The target is an ArsR family transcriptional regulator from Limnoglobus roseus.

Target sequence: MTDYQNARSLAEQLTALGEPTRLRIVAAIASTGPAAGPAAVGVLAERLALPLMNTSHHLGVLKGAGILIDRREGRSVVYSFAPGVFVPSRKDDELGTLHFGEWRISIGRTAGE

Starting minibinder: MNKMELAEKFIKKLKEETGDIIDEVYKAVKKGEVTDEELADFLENHKDNFPEYADEFEETIKALR

In silico complex, binder last:
């Protein structure tokens, strides 16, 4: 049942993304990806004006769905996309593409920002 | 010692290892601004980053839930 297992995995990833705060977190990490490196929980919370515990919770959900990974880096815990999930774009009108199995989800960029 | 006071003691011990997020969580716990489940969720999300404290994480999470 490879087709069913692929659909189930995608559904779990989409469920994790189907929340406004988690979409904002993913976009924020995507926008700092190759240029800025991994993002600390406190930096994300401050950048997005979110409560710290709420941000930590949402990052945990994204990690559990296999979208993000975390690691201890010195005295910080930092988050980045899991290997192969995000492919950055060189185009001005998009940040990049999320890869969920054979599905591709493009993350756009607001023109003129 | 109640469950939140036990968790606070462990968080205080952890802040010696990690400065930024643990410091902020400790402040919030001291102020009574964190629920049992919020703290348990935080600990669950971070336990794999502190394998040297695995048993204390599990004990503290269990006490909170």
């Amino acid at each position: 049942m490879t087709d069913y297992q692929n659909a189930r995995s995608l559904a779990e990833q989409l469920t994790a993304l189907g929340e406004p705060t988690r979409l904002r977190i993913v976009a924020a990490i995507a926008s700092t990806g190759p240029a800025a490196g991994p993002a600390a929980v406190g930096v994300l919370a401050e950048r997005l004006a979110l409560p710290l515990m709420n941000t930590s919770h949402h990052l945990g959900v994204l990690k559990g769905a296999g979208i993000l990974i975390d690691r201890r880096e010195g005295r910080s815990v930092v988050y980045s996309f899991a290997p192969g999930v995000f492919v950055p774009s060189r185009k001005d009108d998009e940040l990049g593409t999320l890869h969920f199995g054979e599905w591709r989800i493009s993350i756009g960029r607001t023109a003129g920002e | 010692m109640n469950k939140m006071e036990l968790a606070e003691k462990f968080i205080k011990k952890l802040k010696e290892e990690t400065g930024d997020i643990i410091d902020e969580v400790y402040k919030a716990v001291k102020k009574g601004e964190v629920t049992d489940e919020e703290l348990a969720d935080f600990l669950e999300n971070h336990k794999d980053n502190f394998p040297e404290y695995a048993d204390e994480f599990e004990e503290t999470i269990k006490a909170l839930r």

All structures and binding changes here are computed predictions, not measurements.

## Mutant 1

The binder takes leucine in place of Glu24, a helix 2 residue resting on target Leu52. With this edit, it is predicted to bind about equally well, so the starting design remains the running best. Leucine meets the same Leu52, and small shifts elsewhere bring no clear benefit.

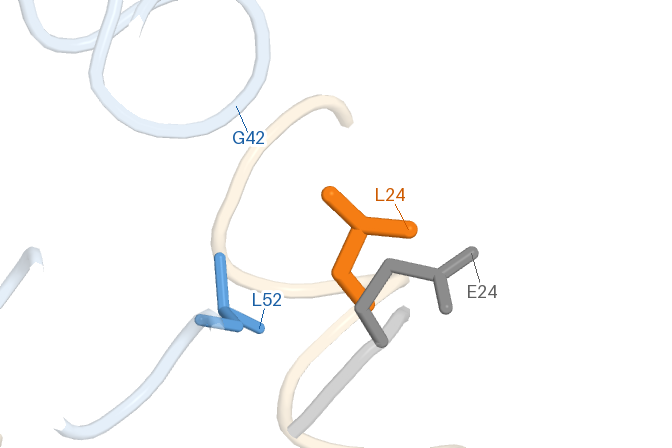
Leucine in place of Glu24 near target Gly42 and Leu52, with the old side chain gray, the new one orange and target residues blue. Throughout, dashed lines are the polar contacts of just the one model drawn; only those that persist from model to model count as bonds in the text.

## Mutant 2

Isoleucine goes in place of Thr18, which touches target Arg75, and aspartate in place of Ile21, which touches target Val41 and Leu52. Against the running best, the pair wins on predicted binding and is carried forward.

Ile18 only grazes the target, but Asp21 lies against target Ser76 and Val77 and hydrogen-bonds to the Val77 backbone. Binder Asp20 gains a backbone hydrogen bond with target Arg75. These polar contacts may explain the gain, though neither edit is tested alone.

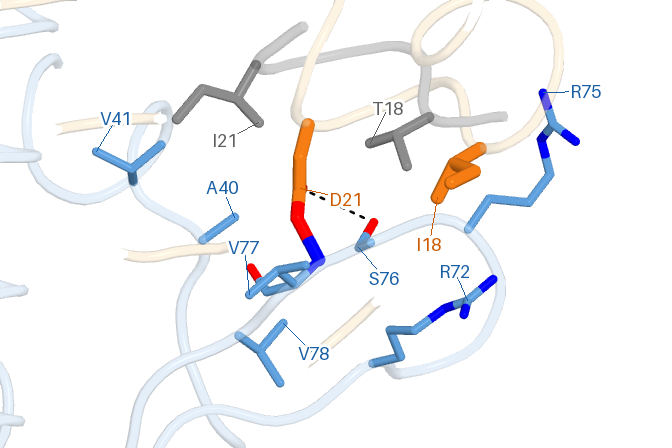
Isoleucine in place of Thr18 and aspartate in place of Ile21, near target Val41, Arg75, Ser76 and Val77.

## Mutant 3

This mutant has glycine in place of Glu24, now only brushing target Leu52, and tryptophan in place of Phe42, which sits against target Met53 from helix 3. The edits would seem to leave predicted affinity lower, and are dropped.

Trp42 still meets Met53, but binder Asp20 loses its bond to target Arg75, and binder Asn49 its packing against target Arg72. The larger ring may displace the binder, and glycine may weaken helix 2.

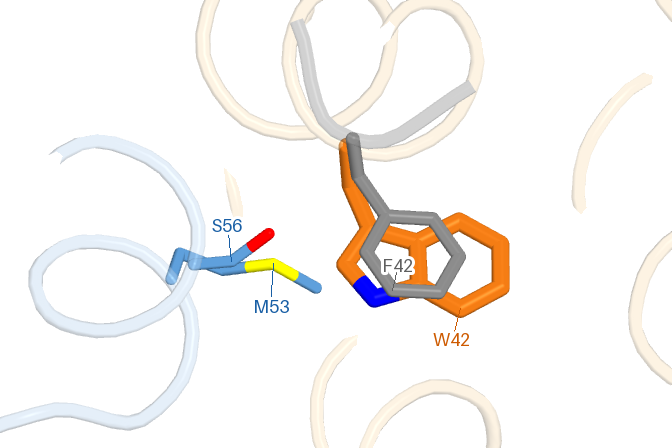
Tryptophan in place of Phe42, beside target Met53 and Ser56.

## Mutant 4

Valine goes in place of Phe42, the partner of target Met53, and serine in place of Glu52, a loop residue salt-bridged to target Arg72. Computationally, this binder compares very unfavorably with the running best and is discarded. No reliable bound structure emerges, so contacts cannot explain the large loss. Shrinking a hydrophobic side chain while removing a charge pair is a plausible cause.

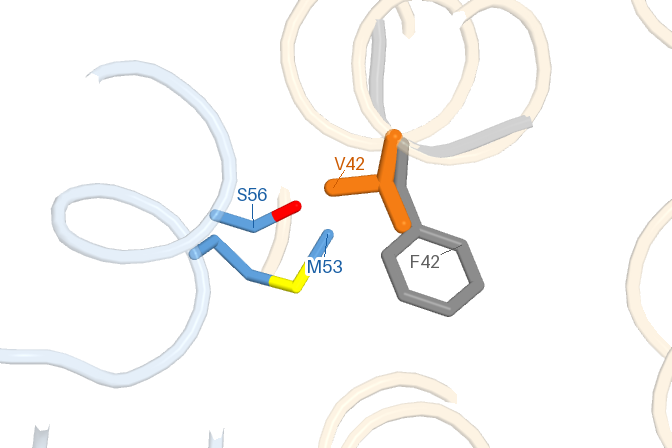
Valine in place of Phe42, laid onto the earlier design's pose near target Met53 and Ser56.

## Mutant 5

The edits are glutamine in place of Glu38 and tryptophan in place of Phe42, both helix 3 contacts of target Met53. The computed comparison with the running best comes out worse, and neither is kept.

Trp42 holds on to Met53, while Gln38 hardly reaches it. Binder Asp20 and Asn49 lose the same contacts as in mutant 3, which casts suspicion on the shared tryptophan.

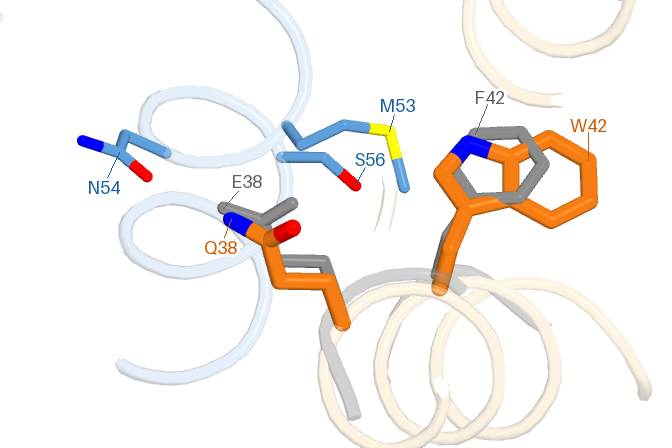
Glutamine in place of Glu38 and tryptophan in place of Phe42, near target Met53, Asn54 and Ser56.

## Mutant 6

Phenylalanine goes in place of Asp21, which engages target Ser76 and Val77, and alanine in place of Pro51, a loop residue skimming target Arg72. Built from the running best, this mutant is the weaker predicted binder and is set aside.

Phe21 touches Val77, but its ring cannot hydrogen-bond to that backbone, and Ala51 has no lasting contact. Lost polar bonding or a looser loop could be responsible.

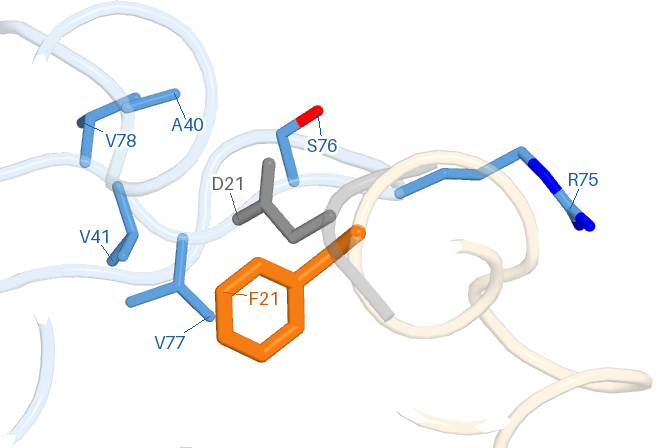
Phenylalanine in place of Asp21, near target Val41, Ser76 and Val77.

## Mutant 7

Tyrosine goes in place of Asn45, which hydrogen-bonds from helix 3 to target Ser56 and Lys63, and methionine in place of Phe50, a loop residue lying on target Arg72 and Val77. If both edits are made, the binder is expected to bind worse, so neither stays. The modelled placement is too uncertain to interpret, though tyrosine may be too long to reproduce asparagine's bond to the Ser56 backbone.

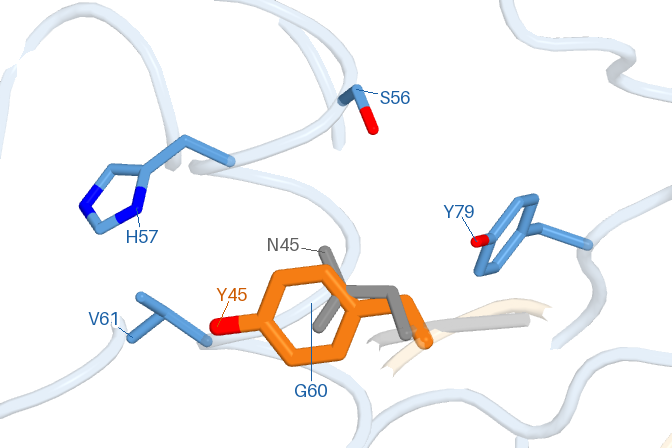
Tyrosine in place of Asn45, near target Ser56, His57, Gly60 and Tyr79.

## Mutant 8

This mutant has arginine in place of Glu17, whose helix 1 backbone bonds to target Arg75, and alanine in place of Glu52, the charge partner of target Arg72. Against the running best, it likely loses on modelled binding and is dropped.

Arg17 preserves the backbone bond, but Ala52 gives up the salt bridge. Both edits make the binder more positive near target arginines, which probably hurts.

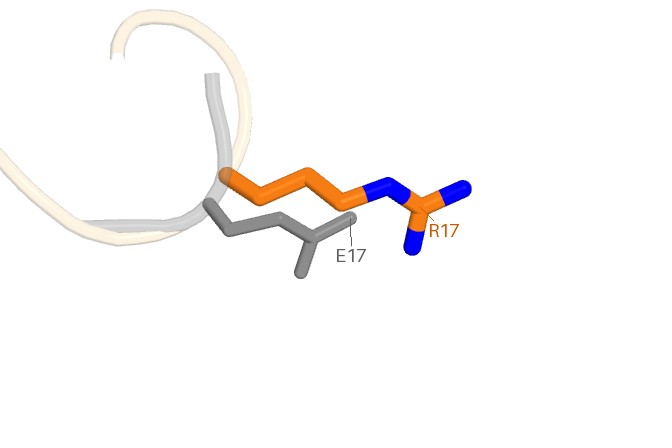
Arginine in place of Glu17, with no target residue close enough to draw.

## Mutant 9

Phenylalanine goes in place of Ile22, a helix 2 residue without a stable target contact, and glutamate in place of Asp41, which touches and hydrogen-bonds to target His57. The pair appears to leave predicted affinity higher and joins the running best.

Glu41 keeps both His57 interactions, and Phe22 stays off the interface. Binder Ile18 settles on target Arg75, while backbone hydrogen bonds are gained and lost elsewhere. Longer reach at 41 or better internal packing at 22 might help, but the contacts do not decide it.

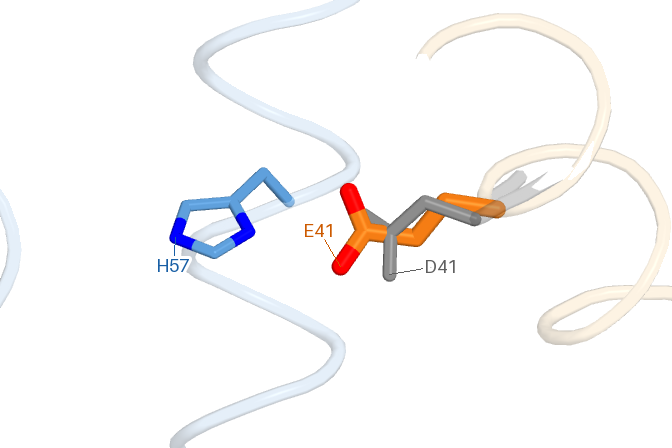
Glutamate in place of Asp41, beside target His57.

## Mutant 10

Glutamate goes in place of Ile18, which leans on target Arg75 and bonds to it through the backbone, and tyrosine in place of Glu52, which pairs with target Arg72. Computationally, this binder compares unfavorably with the running best and is not kept.

Glu18 takes over the Arg72 salt bridge, while Tyr52 finds no steady partner. Relocating the bridge apparently does not make up for the lost Arg75 contacts.

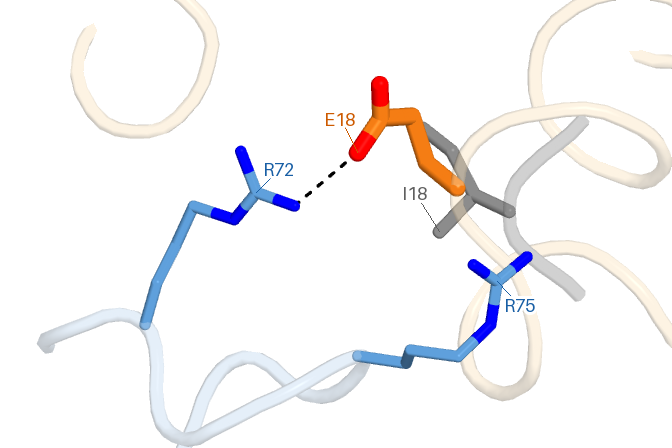
Glutamate in place of Ile18, near target Arg72 and Arg75.

## Mutant 11

The edits are tyrosine in place of Ile18, on target Arg75, and aspartate in place of Phe50, on target Arg72 and Val77. Set beside the running best, predicted binding is worse, and both are dropped.

Tyr18 shifts to Arg72, and Asp50 forms a salt bridge there as binder Glu52 loses its own. The binder seems to trade one bridge for another while surrendering useful packing.

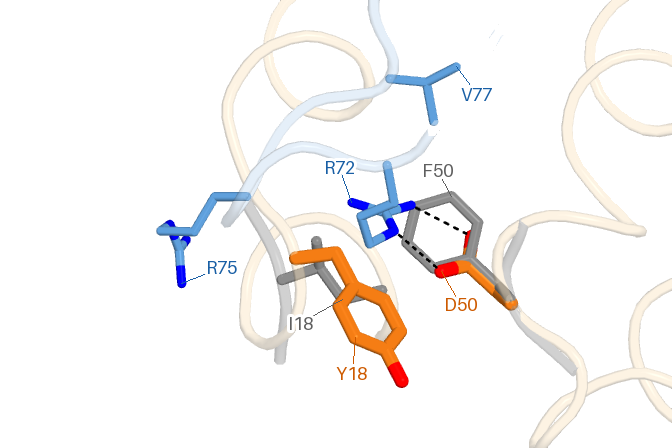
Tyrosine in place of Ile18 and aspartate in place of Phe50, near target Arg72, Arg75 and Val77.

## Mutant 12

The sole edit is lysine in place of Ile18, the helix 1 contact with target Arg75. Made from the running best, this mutant is the weaker binder in the model and is rejected. Lys18 brings positive charge close to target Arg72, and the Arg75 contacts disappear. Repulsion and lost packing probably both contribute.

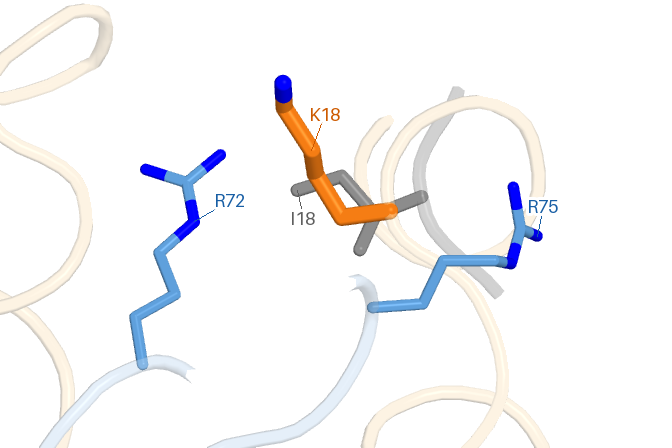
Lysine in place of Ile18, near target Arg72 and Arg75.

## Mutant 13

Isoleucine returns in place of Asp21, by now only lightly touching target Ala40, Val41, Gly42 and Val77. Phenylalanine goes in place of Asn45, which hydrogen-bonds to target Ser56. With these edits, the binder is predicted to bind worse, so the running best stands.

Ile21 regains target Val41 and Leu52, while Phe45 lies on target Gly60 without bonding to Ser56. As in mutant 7, an aromatic ring may be a poor substitute for asparagine, though neither mutant isolates it.

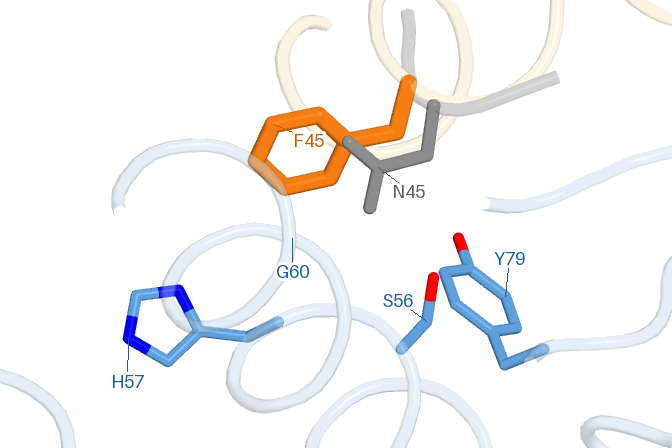
Phenylalanine in place of Asn45, near target Ser56, His57, Gly60 and Tyr79.

## Mutant 14

Leucine is tried again in place of Glu24, which here scarcely reaches target Leu52. Against the running best, it wins on predicted binding and is kept.

Leu24 rests against Leu52, a natural hydrophobic pairing. The same edit only ties in mutant 1, where binder Ile21 and Glu24 already cover Leu52. With that coverage gone, leucine plausibly has a gap to fill.

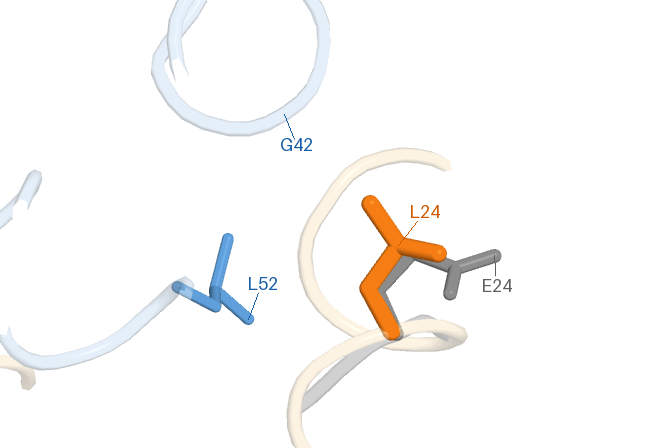
Leucine in place of Glu24, near target Gly42 and Leu52.

## Mutant 15

Leucine goes in place of Ala28 in helix 2, and alanine in place of Asp36 in helix 3. Neither old residue consistently touches the target. The edits would seem to raise predicted affinity, and both are carried forward.

Leu28 reaches target Leu52 as binder Val25 leaves it, and Ala36 stays clear of the target. The longer hydrophobic side chain is the more visible explanation, but an indirect contribution from alanine remains possible.

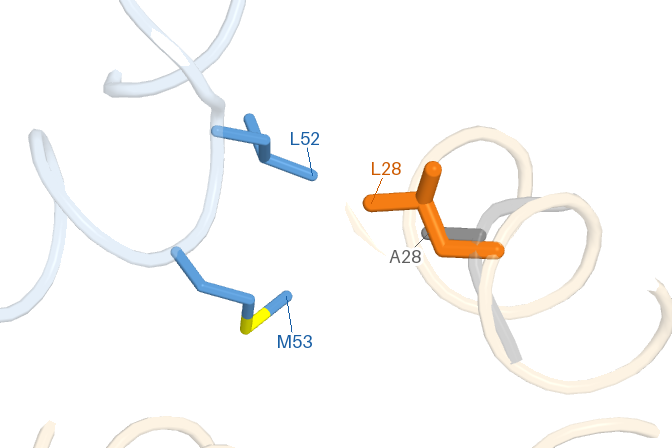
Leucine in place of Ala28, near target Leu52 and Met53.

## Mutant 16

The binder takes glutamine in place of Glu38, which lies against target Met53. Computationally, it binds comparably to the running best, which stays unchanged. Gln38 keeps the contact, suggesting that charge matters little here and pointing further toward tryptophan as the problem in mutant 5.

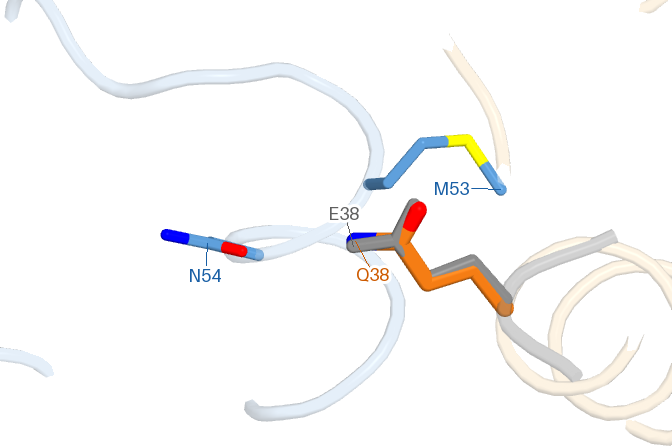
Glutamine in place of Glu38, near target Met53 and Asn54.

## The overall best

Mutant 15 is the overall best, with a confidently modelled interface and far better predicted binding than the start. Its new residues are Ile18, Asp21, Phe22, Leu24, Leu28, Ala36 and Glu41.

Final sequence: MNKMELAEKFIKKLKEEIGDDFDLVYKLVKKGEVTAEELAEFLENHKDNFPEYADEFEETIKALR

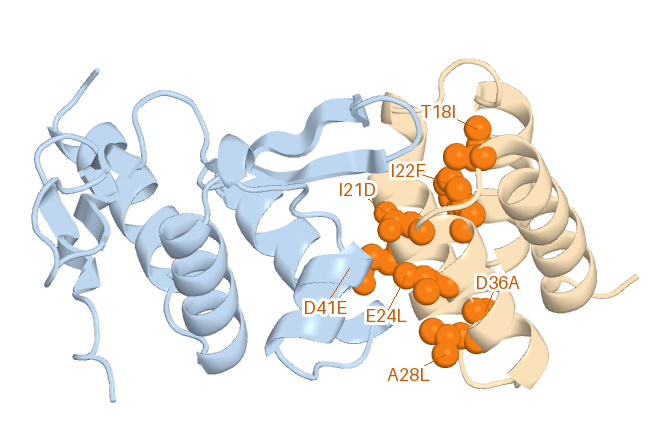
The final complex, with the target pale blue, the binder pale orange and side chains that differ from the start as orange spheres.

## What this target wants

The predictions favor hydrophobic cover for target Leu52, supplied by binder Leu24 and Leu28, and for target Met53, supplied by binder Val25, Val34 and Phe42. Binder position 38 accepts glutamate or glutamine. Further along that target helix, Ser56 and His57 suit hydrogen-bonding partners such as binder Asn45 and Glu41.

Around the target's strands, the favored arrangement has binder Asn49 bonding to target Asp70 and Arg72, binder Phe50 covering target Arg72 and Val77, and acidic binder Glu52 pairing with Arg72. Binder Ile18 rests on target Arg75 and binder Asp21 on target Val41, though their predicted gain over the starting residues is a joint one.

The predictions argue against positive charge near target Arg72, most directly lysine at binder position 18. On the less certain evidence of paired edits, they also disfavor tryptophan or valine at binder position 42, aromatic rings at 45, and giving up Phe50 or Glu52.